# Nanobody design against 3-ketoacyl-ACP reductase

The target was 3-ketoacyl-ACP reductase, an enzyme of fatty acid synthesis.

Target sequence: MRLEGKTAIVTGGASGFGEGIVRKFLAEGAEVMIADLNGEKAAALAEELGCYACAVDVSDWGSVQGMALAADKTFGVADILVNNAGVTHLPQAMEDVTEEDFDRVIAVNCKSIYLMARALVPGMKERGSGAILNMASTAGVSPRPKLNWYNASKGWVNTATRTMAVELAPEGIRVNALNPVAGETPLLKSFMGEDTPEMRAKFLSTIPIGRFSTPEDMGNAACYLCSDEAGMVTGVCMEVDGGRCI

The binding site was mostly helical, with a strand and a loop along one side. The binder was a nanobody (VHH), numbered here sequentially rather than by an antibody scheme.

Starting nanobody: QVQLVESGGGLVQAGGSLRLSCAASGNTSNIVLAGWYRQTPGSQRELVATIVRPNWDEAGNTNYVDSVKGRFTISGDNAKNTVYLQMSSLKPEDTAVYYCNLVQYNDYSPKGYDYWGQGTQVTVSS

In silico complex, binder last:
């Protein structure tokens, strides 16, 4: 088992890509805490899978502090952090996005990485080991129109990953990112505006492999990057995109 | 400073129930985590249950050690600054001193400010 004896916190782990990562990590021998804004859904999934859950708003320091302390008291200093919680605004012209939607996107997609690092990196440094995975997007690499501020937030994540990796490598902590292409998740409709066969075909036409990504694709990629097998891999923003960004 | 007083312990027959209370006083603002721990003579203090803030009444906020799942319930009452442990289907192996723990928000350290009560004895007879 590739993650035997590892402990992991997965934010946004109750659905979508996060759920796929949770399932794969458990299958590979990790202990996992599902950290999700939807505490009921996280608890239900944790009961099904035999793991831990904690309600958390990743954009709020008090909430993050409480979650990190709960994790520490449950299974100690986490070996792995997956920053997967994320949101988008609806497709629209950049000037039409409300200040409220803009602030929400930045707080959940960007500020959360800062808050989670603030809570968890000190323990990882003291131990001299850790792995952090930040979920970005092809949107942060090869953006499309109508999602300007979401795209920018994911570009921020890719840069944050590189700078965190440079700083934390001497501390024995690796930091990487995934750049998934559009996937079969609850968030897919938000990117398309409408979930129609015509819109799906349009998105698929940009993916050389010819299918959307899946939670299982992300679980497999996350497992490698968070495992000891990836010991020389840090600062990498890896496309899991079926060739979309070539 | 936060001061914690546990109550509700005592002697009970196996299969019985007890409700432990932990009343907090002093500067009780911004508690981020509450928990119950227990300790037997000669052993380290061990976790029983935790509950995260700010919504102590919502599902998904609690975690339990496997030995008490389904039997114990941790909860909180923000208006009374009190944390509870409802214990049911008690077993002799639940005999221990039970300690309340609160962790207060700390803007400078991820560890927070820990506060502990004096403990309350729970004895479960066979």
């Amino acid at each position: 088992m590739r993650l035997e004896g590892k402990t992991a916190i997965v934010t946004g782990g109750a659905s979508g890509f996060g759920e796929g990562i949770v399932r794969k990590f458990l299958a590979e021998g990790a202990e996992v805490m599902i950290a999700d804004l939807n505490g009921e859904k996280a608890a239900a999934l944790a009961e099904e899978l035999g793991c831990y859950a904690c309600a958390v708003d990743v954009s709020d320091w008090g909430s993050v502090q409480g979650m990190a302390l709960a994790a520490d008291k449950t299974f100690g200093v986490a070996d792995i952090l997956v920053n997967n919680a994320g949101v988008t605004h609806l497709p629209q012209a950049m000037e039409d996005v409300t200040e409220e939607d803009f602030d929400r996107v930045i707080a959940v997609n960007c500020k959360s990485i800062y808050l989670m690092a603030r809570a968890l990196v000190p323990g990882m440094k003291e131990r001299g080991s850790g792995a952090i995975l930040n979920m970005a997007s092809t949107a942060g690499v090869s953006p499309r129109p109508k999602l300007n501020w979401y795209n920018a937030s994911k570009g921020w994540v890719n840069t944050a990953t590189r700078t965190m990796a440079v700083e934390l490598a001497p501390e024995g902590i690796r930091v990487n990112a995934l750049n998934p292409v559009a996937g079969e998740t609850p968030l897919l409709k938000s990117f398309m505006g409408e979930d129609t066969p015509e819109m799906r075909a349009k998105f698929l036409s940009t993916i050389p492999i010819g299918r959307f990504s899946t939670p299982e694709d992300m679980g497999n990629a996350a497992c490698y990057l968070c495992s000891d097998e990836a010991g020389m891999v840090t600062g990498v923003c890896m496309e899991v995109d079926g060739g979309r960004c070539i | 400073q936060v001061q914690l007083v546990e109550s509700g312990g005592g002697l009970v027959q196996a299969g019985g129930s007890l409700r432990l209370s932990c009343a907090a006083s002093g500067n009780t603002s911004n508690i981020v985590l509450a928990g119950w721990y227990r300790q037997t003579p000669g052993s380290q203090r061990e976790l029983v249950a935790t509950i995260v803030r700010p919504n102590w009444d919502e599902a998904g906020n609690t975690n339990y050690v496997d030995s008490v799942k389904g039997r114990f319930t941790i909860s909180g009452d923000n208006a009374k600054n009190t944390v509870y442990l409802q214990m049911s289907s008690l077993k002799p192996e639940d005999t221990a001193v039970y300690y309340c723990n609160l962790v207060q928000y700390n803007d400078y350290s991820p560890k927070g400010y820990d506060y502990w009560g004096q403990g309350t004895q729970v004895t479960v007879s066979s």

The site centred on the target helix running from W61 to T74. It also took in strand residues Y52 to A55, the following loop, a patch around E40, and R118, A119 and P122 on another helix. All structures and binding outcomes described here were computed rather than measured.

## Step 1: Y105E

Y105E, in CDR3, was predicted to be beneficial compared with the starting nanobody and became the running best. The tyrosine had rested against target W61 and G62, and the glutamate did the same, so the contacts alone did not explain the gain. One possibility is that a negative charge suited the start of this helix, where backbone amides carry partial positive charge.

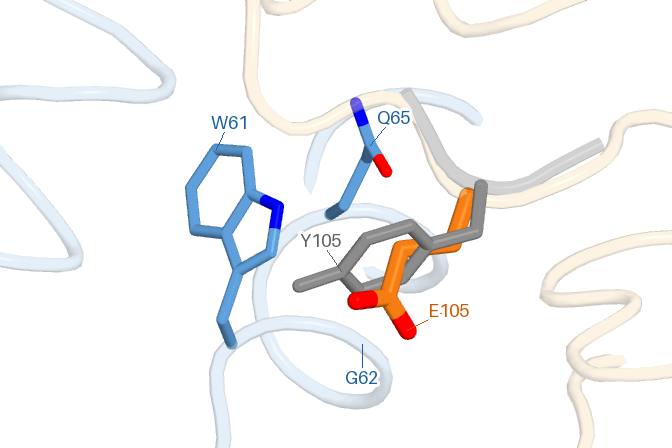
Y105E beside target W61, G62 and Q65, with the old side chain in gray, the new one in orange and target residues in blue. Here and below, any dashes link polar atoms that lie close in one sampled model; the description keeps to bonds found in a majority of the models.

## Step 2: V32I

In CDR1, V32I was predicted to be neutral, and the running best kept its valine. V32 lay against target G62 and G66, where the absence of side chains leaves the helix backbone exposed. Isoleucine covered the same glycines and also reached target Q65, while binder P110 lost its backbone hydrogen bond to Q65. The gain and loss may have cancelled.

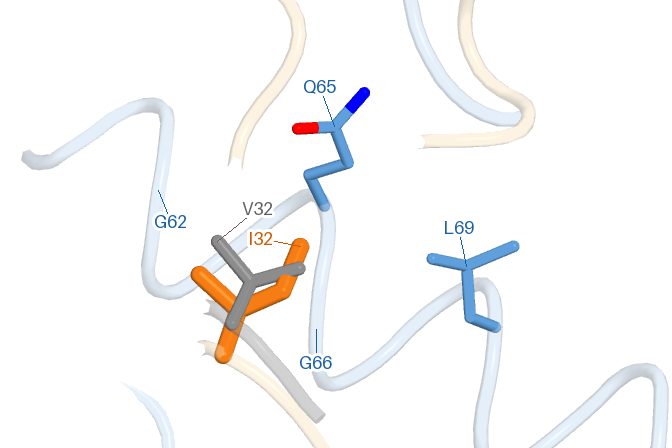
V32I with target G62, Q65, G66 and L69.

## Step 3: G112L

The CDR3 mutation G112L was expected to hurt greatly and was dropped. Glycine had only grazed target Q65, yet with leucine the nanobody could not be placed reliably on the target. The loop may have lacked room for a side chain, or needed a backbone shape that glycine adopts easily.

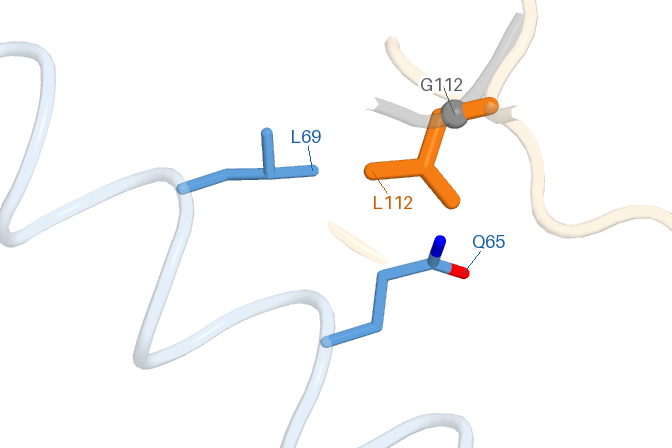
G112L, overlaid on the earlier design's pose, near target Q65 and L69.

## Step 4: E105P

E105P was predicted to be damaging, so glutamate stayed. Proline met target Q65 in place of W61 and G62. Elsewhere, binder V32 left target G62, and target K73 lost its contact with binder L33 and its hydrogen bond with binder Y37. A new salt bridge from binder D114 to K73 apparently did not compensate. Proline's rigid ring may have reshaped CDR3 and disturbed the wider interface.

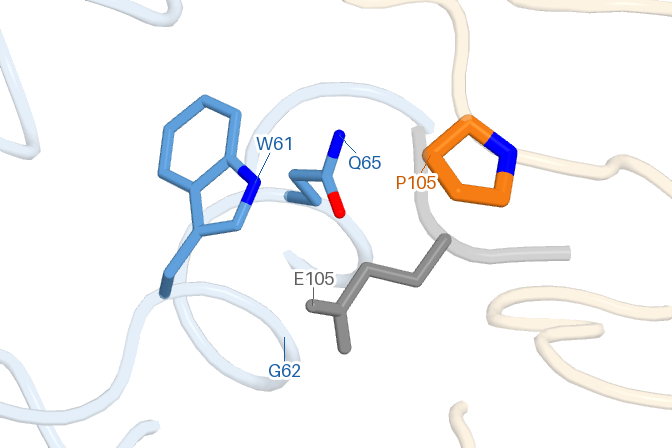
E105P beside target W61, G62 and Q65.

## Step 5: K111F

A strongly deleterious effect was predicted for K111F in CDR3, and it was not kept. Lysine and phenylalanine both made only marginal contact with target Q65 and L69. The nanobody shifted, however, and its CDR2 residue A59 came away from target E40. The cost may have come from that altered seating.

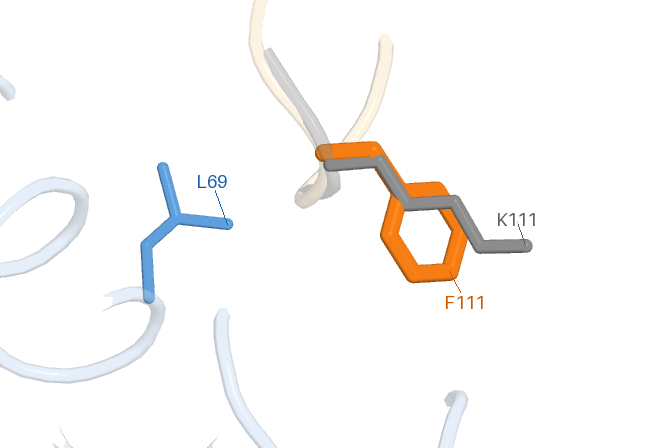
K111F next to target L69.

## Step 6: K111W

K111W was predicted to be severely damaging, leaving the running best unchanged. Tryptophan skimmed target Q65 and L69, as lysine had, and extended to G123 and E126 without settling against them. These light contacts did not explain the loss. Since both aromatic replacements fared badly, lysine's charge or flexibility may have mattered.

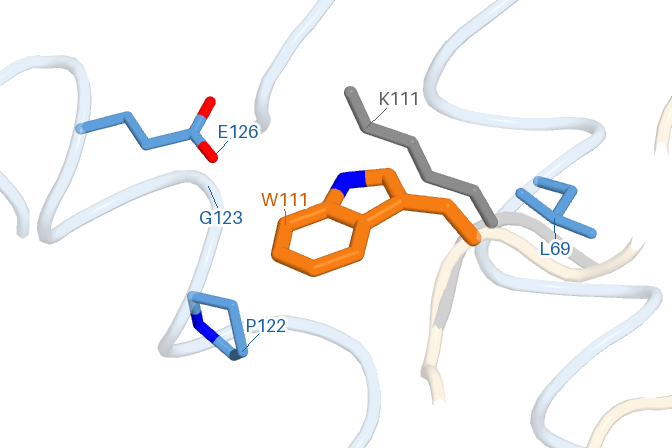
K111W with target L69, P122, G123 and E126.

## Step 7: E105W

E105W was expected to hurt badly and was set aside. Glutamate had fitted against target W61 and G62, whereas the tryptophan variant had no dependable binding arrangement. Together with the earlier gain from replacing tyrosine, this suggested that bulky aromatic rings were a poor match for this end of the helix.

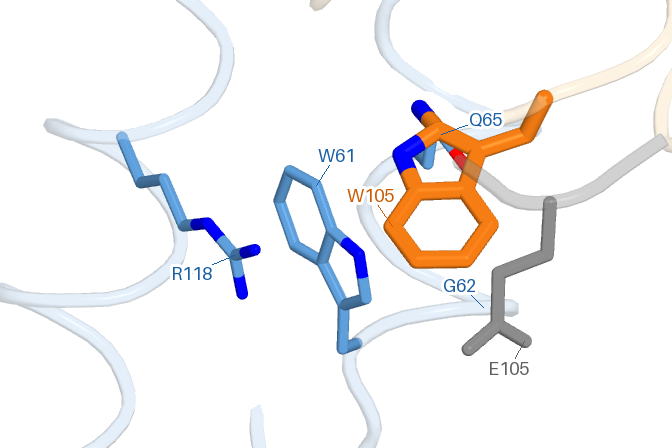
E105W among target W61, G62, Q65 and R118.

## Step 8: V32H

The CDR1 mutation V32H was predicted to be highly deleterious and was discarded. Valine had covered target G62 and G66, but with histidine the complex was too uncertain to assign contacts. A polar ring probably suited this shallow patch less well than the aliphatic side chains of valine and isoleucine.

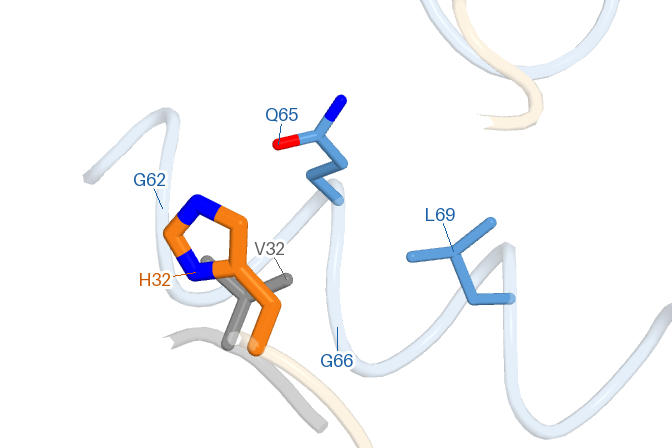
V32H facing target G62, Q65, G66 and L69.

## Step 9: N106L

N106L, in CDR3, was predicted to be very damaging, and asparagine was retained. N106 had formed backbone hydrogen bonds with target W61 and Q65, while the leucine variant could not be positioned with confidence. Leucine has the same backbone groups, so the asparagine side chain may have helped hold the loop in the shape those bonds required.

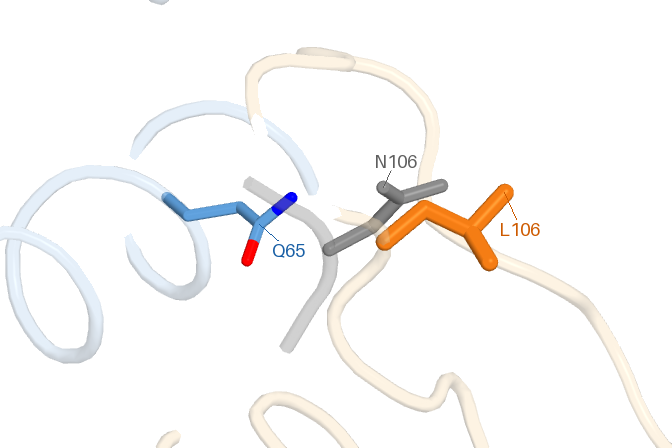
N106L near target Q65.

## Step 10: G112Q

G112Q was expected to hurt severely and was not carried forward. Glycine's faint contact with target Q65 gave way to an uncertain placement of the whole nanobody. Polar glutamine thus shared the fate of nonpolar leucine, which pointed to space or backbone geometry more than to polarity.

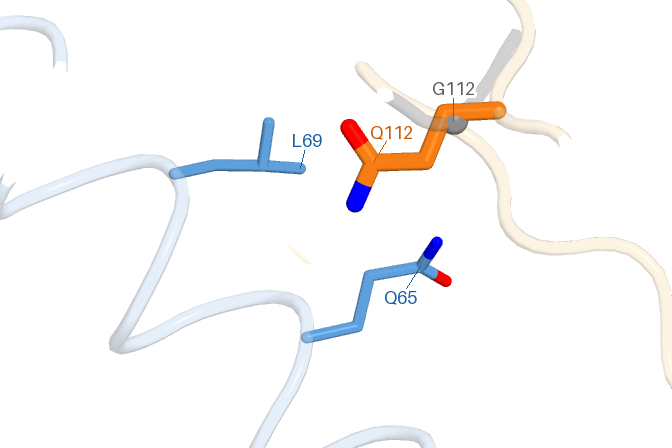
G112Q, superimposed on the earlier design's pose, with target Q65 and L69.

## Step 11: D114I

Near the end of CDR3, D114I was predicted to be strongly deleterious, so aspartate remained. D114 had only brushed target K73, and the isoleucine variant yielded no trustworthy complex. So slight a contact did not account for the result, though the acid may have attracted K73 from a distance or supported the base of the loop.

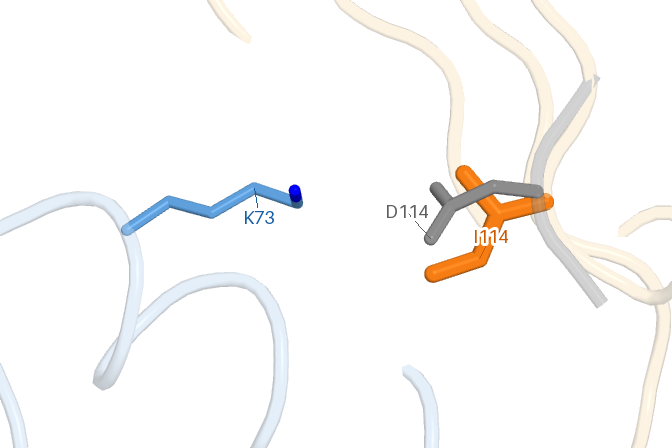
D114I, laid over the earlier design's pose, beside target K73.

## Step 12: D107Q

The CDR3 mutation D107Q was predicted to be advantageous and joined Y105E in the running best. Aspartate had made a hydrogen bond to target W61, plus a salt bridge and a backbone hydrogen bond to target R118. Glutamine kept the backbone bond, exchanged the salt bridge for a hydrogen bond and lost the bond to W61. That exchange did not obviously explain the gain, but a neutral amide may have been less costly to withdraw from water than a charged group.

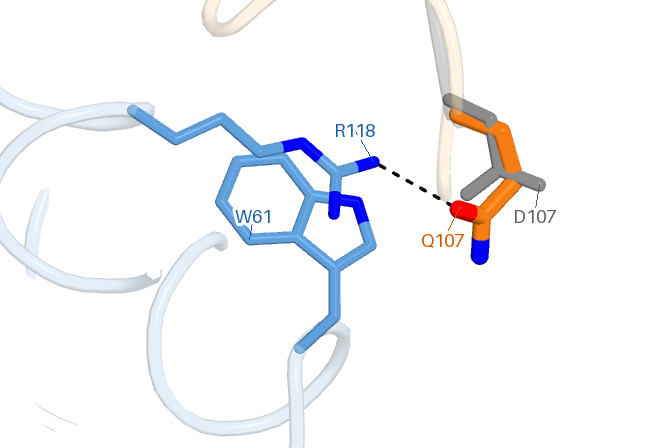
D107Q with target W61 and R118.

## Step 13: V32N

V32N was expected to hurt greatly, and valine stayed in place. Asparagine remained against target G62 and formed hydrogen bonds to its backbone and to target Q65, but gave up valine's contact with G66. The new bonds probably did not repay the cost of burying a polar group where a nonpolar one had fitted, in keeping with the histidine result.

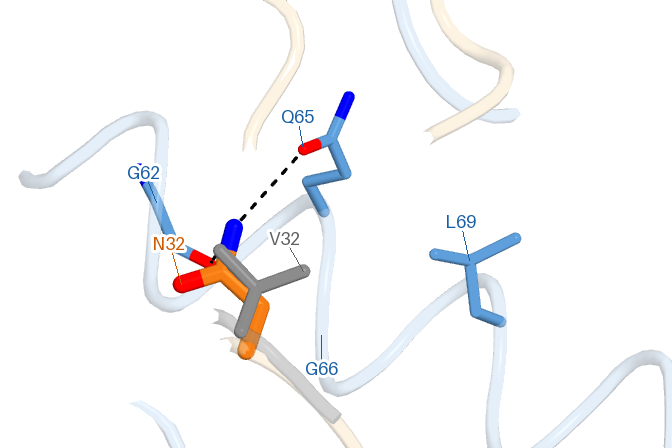
V32N alongside target G62, Q65, G66 and L69.

## Step 14: G112W

A severely damaging effect was predicted for G112W, which was dropped. Where glycine had lightly touched target Q65, tryptophan left the nanobody without a well-defined position. Aliphatic, polar and aromatic replacements had now all fared badly, strengthening the inference that the loop needed glycine here.

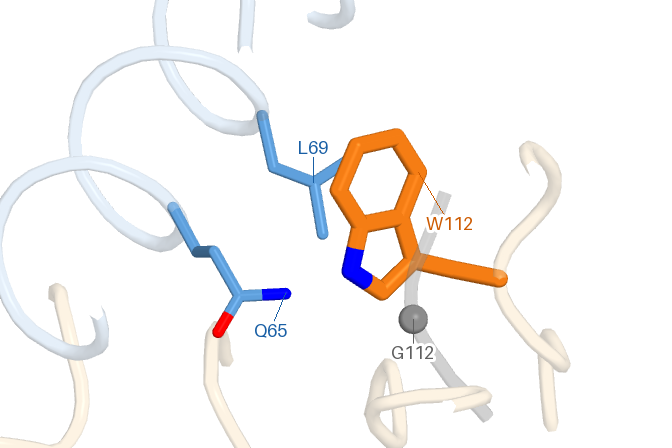
G112W, placed on the earlier design's pose, near target Q65 and L69.

## Step 15: T50M

T50M, in CDR2, was expected to help and entered the running best alongside Y105E/D107Q. Threonine had made no consistent contact with the target, whereas methionine reached target A70 and K73. Binder R53 also gained a salt bridge with target D60, while binder framework residue L47 lost contact with K73. The longer, flexible side chain plausibly filled a gap beside the alanine and the hydrocarbon stem of the lysine.

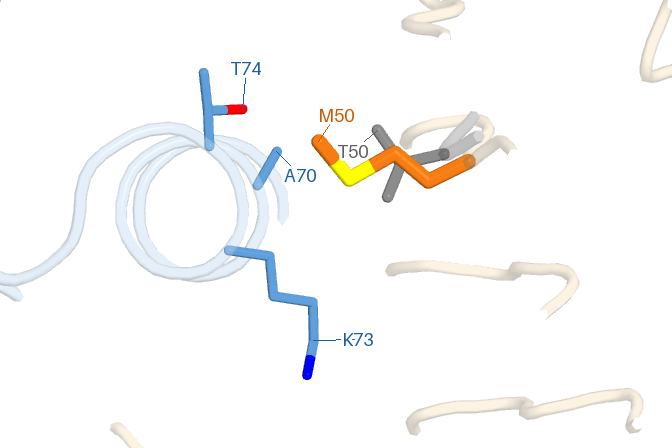
T50M with target A70, K73 and T74.

## Step 16: L33Y

In CDR1, L33Y was predicted to be deleterious and was not adopted. Leucine had sat against target L69 and K73. Tyrosine kept those contacts and added target A70, but binder framework residue Y37 lost its hydrogen bond to K73. The larger ring may have crowded the lysine away from that partner.

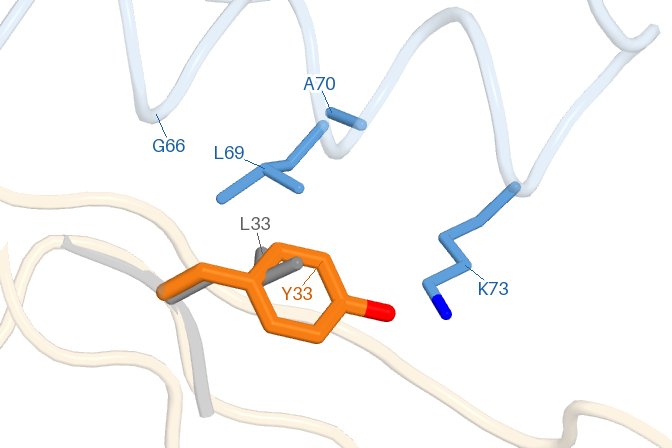
L33Y beside target G66, L69, A70 and K73.

## Step 17: E105G

E105G was predicted to be highly damaging, and the running best kept glutamate. Glycine lost the contacts with target W61 and G62 and only skirted Q65. Binder Y37 and M50 lost their interactions with target K73, and binder Q107 lost a hydrogen bond to target R118. As with proline, a salt bridge appeared between binder D114 and K73 without rescuing the design. A side chain against W61 and G62 therefore seemed to help seat the wider interface.

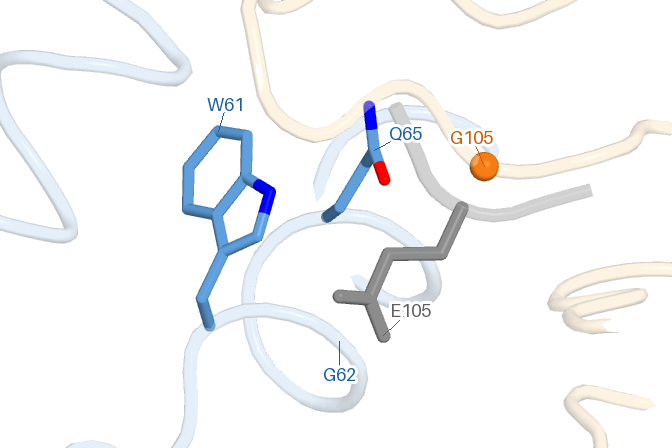
E105G near target W61, G62 and Q65.

## The final design

The best design overall was Y105E/D107Q/T50M. Together these mutations were predicted to be strongly beneficial relative to the starting nanobody, and the interface was modelled with confidence.

Final nanobody: QVQLVESGGGLVQAGGSLRLSCAASGNTSNIVLAGWYRQTPGSQRELVAMIVRPNWDEAGNTNYVDSVKGRFTISGDNAKNTVYLQMSSLKPEDTAVYYCNLVQENQYSPKGYDYWGQGTQVTVSS

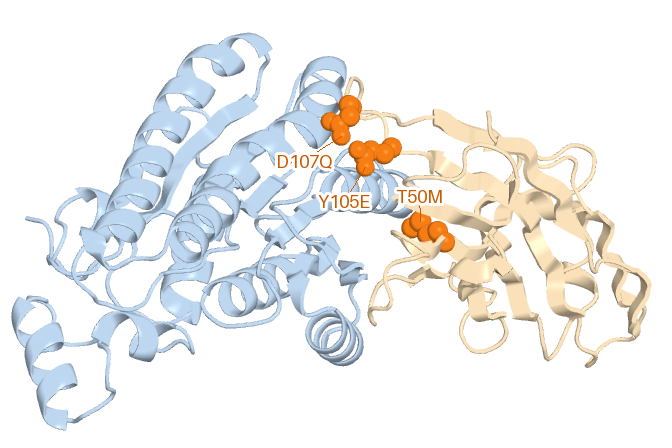
The whole final complex, with the target in pale blue, the binder in pale orange and the side chains that differ from the start as orange spheres.

## What this target wants from a binder

The predictions favored aliphatic side chains along the central target helix. Binder position 32 suited valine or isoleucine over target G62 and G66, position 33 suited leucine against L69 and K73, and position 50 suited methionine reaching A70 and K73. Around this core, binder Y37 hydrogen-bonded to target K73, binder R53 paired with target D60, and binder V52, W56 and G60 engaged target C54 to V56, although these binder positions were never varied.

In CDR3, the predictions favored glutamate at 105 against target W61 and G62, asparagine at 106, and glutamine at 107 beside target R118. Backbone hydrogen bonds tied binder N106, S109 and P110 to target Q65, so loop shape probably mattered. Binder K111, G112 and D114 were best left alone despite their slight contacts.

The changes predicted to hurt the binder were polar residues at 32, tyrosine at 33, tryptophan, proline or glycine at 105, leucine at 106, aromatics at 111, every side chain tried at 112, and isoleucine at 114. An added hydrogen bond or salt bridge was not in itself a sign of better predicted binding, particularly when existing packing was lost with it.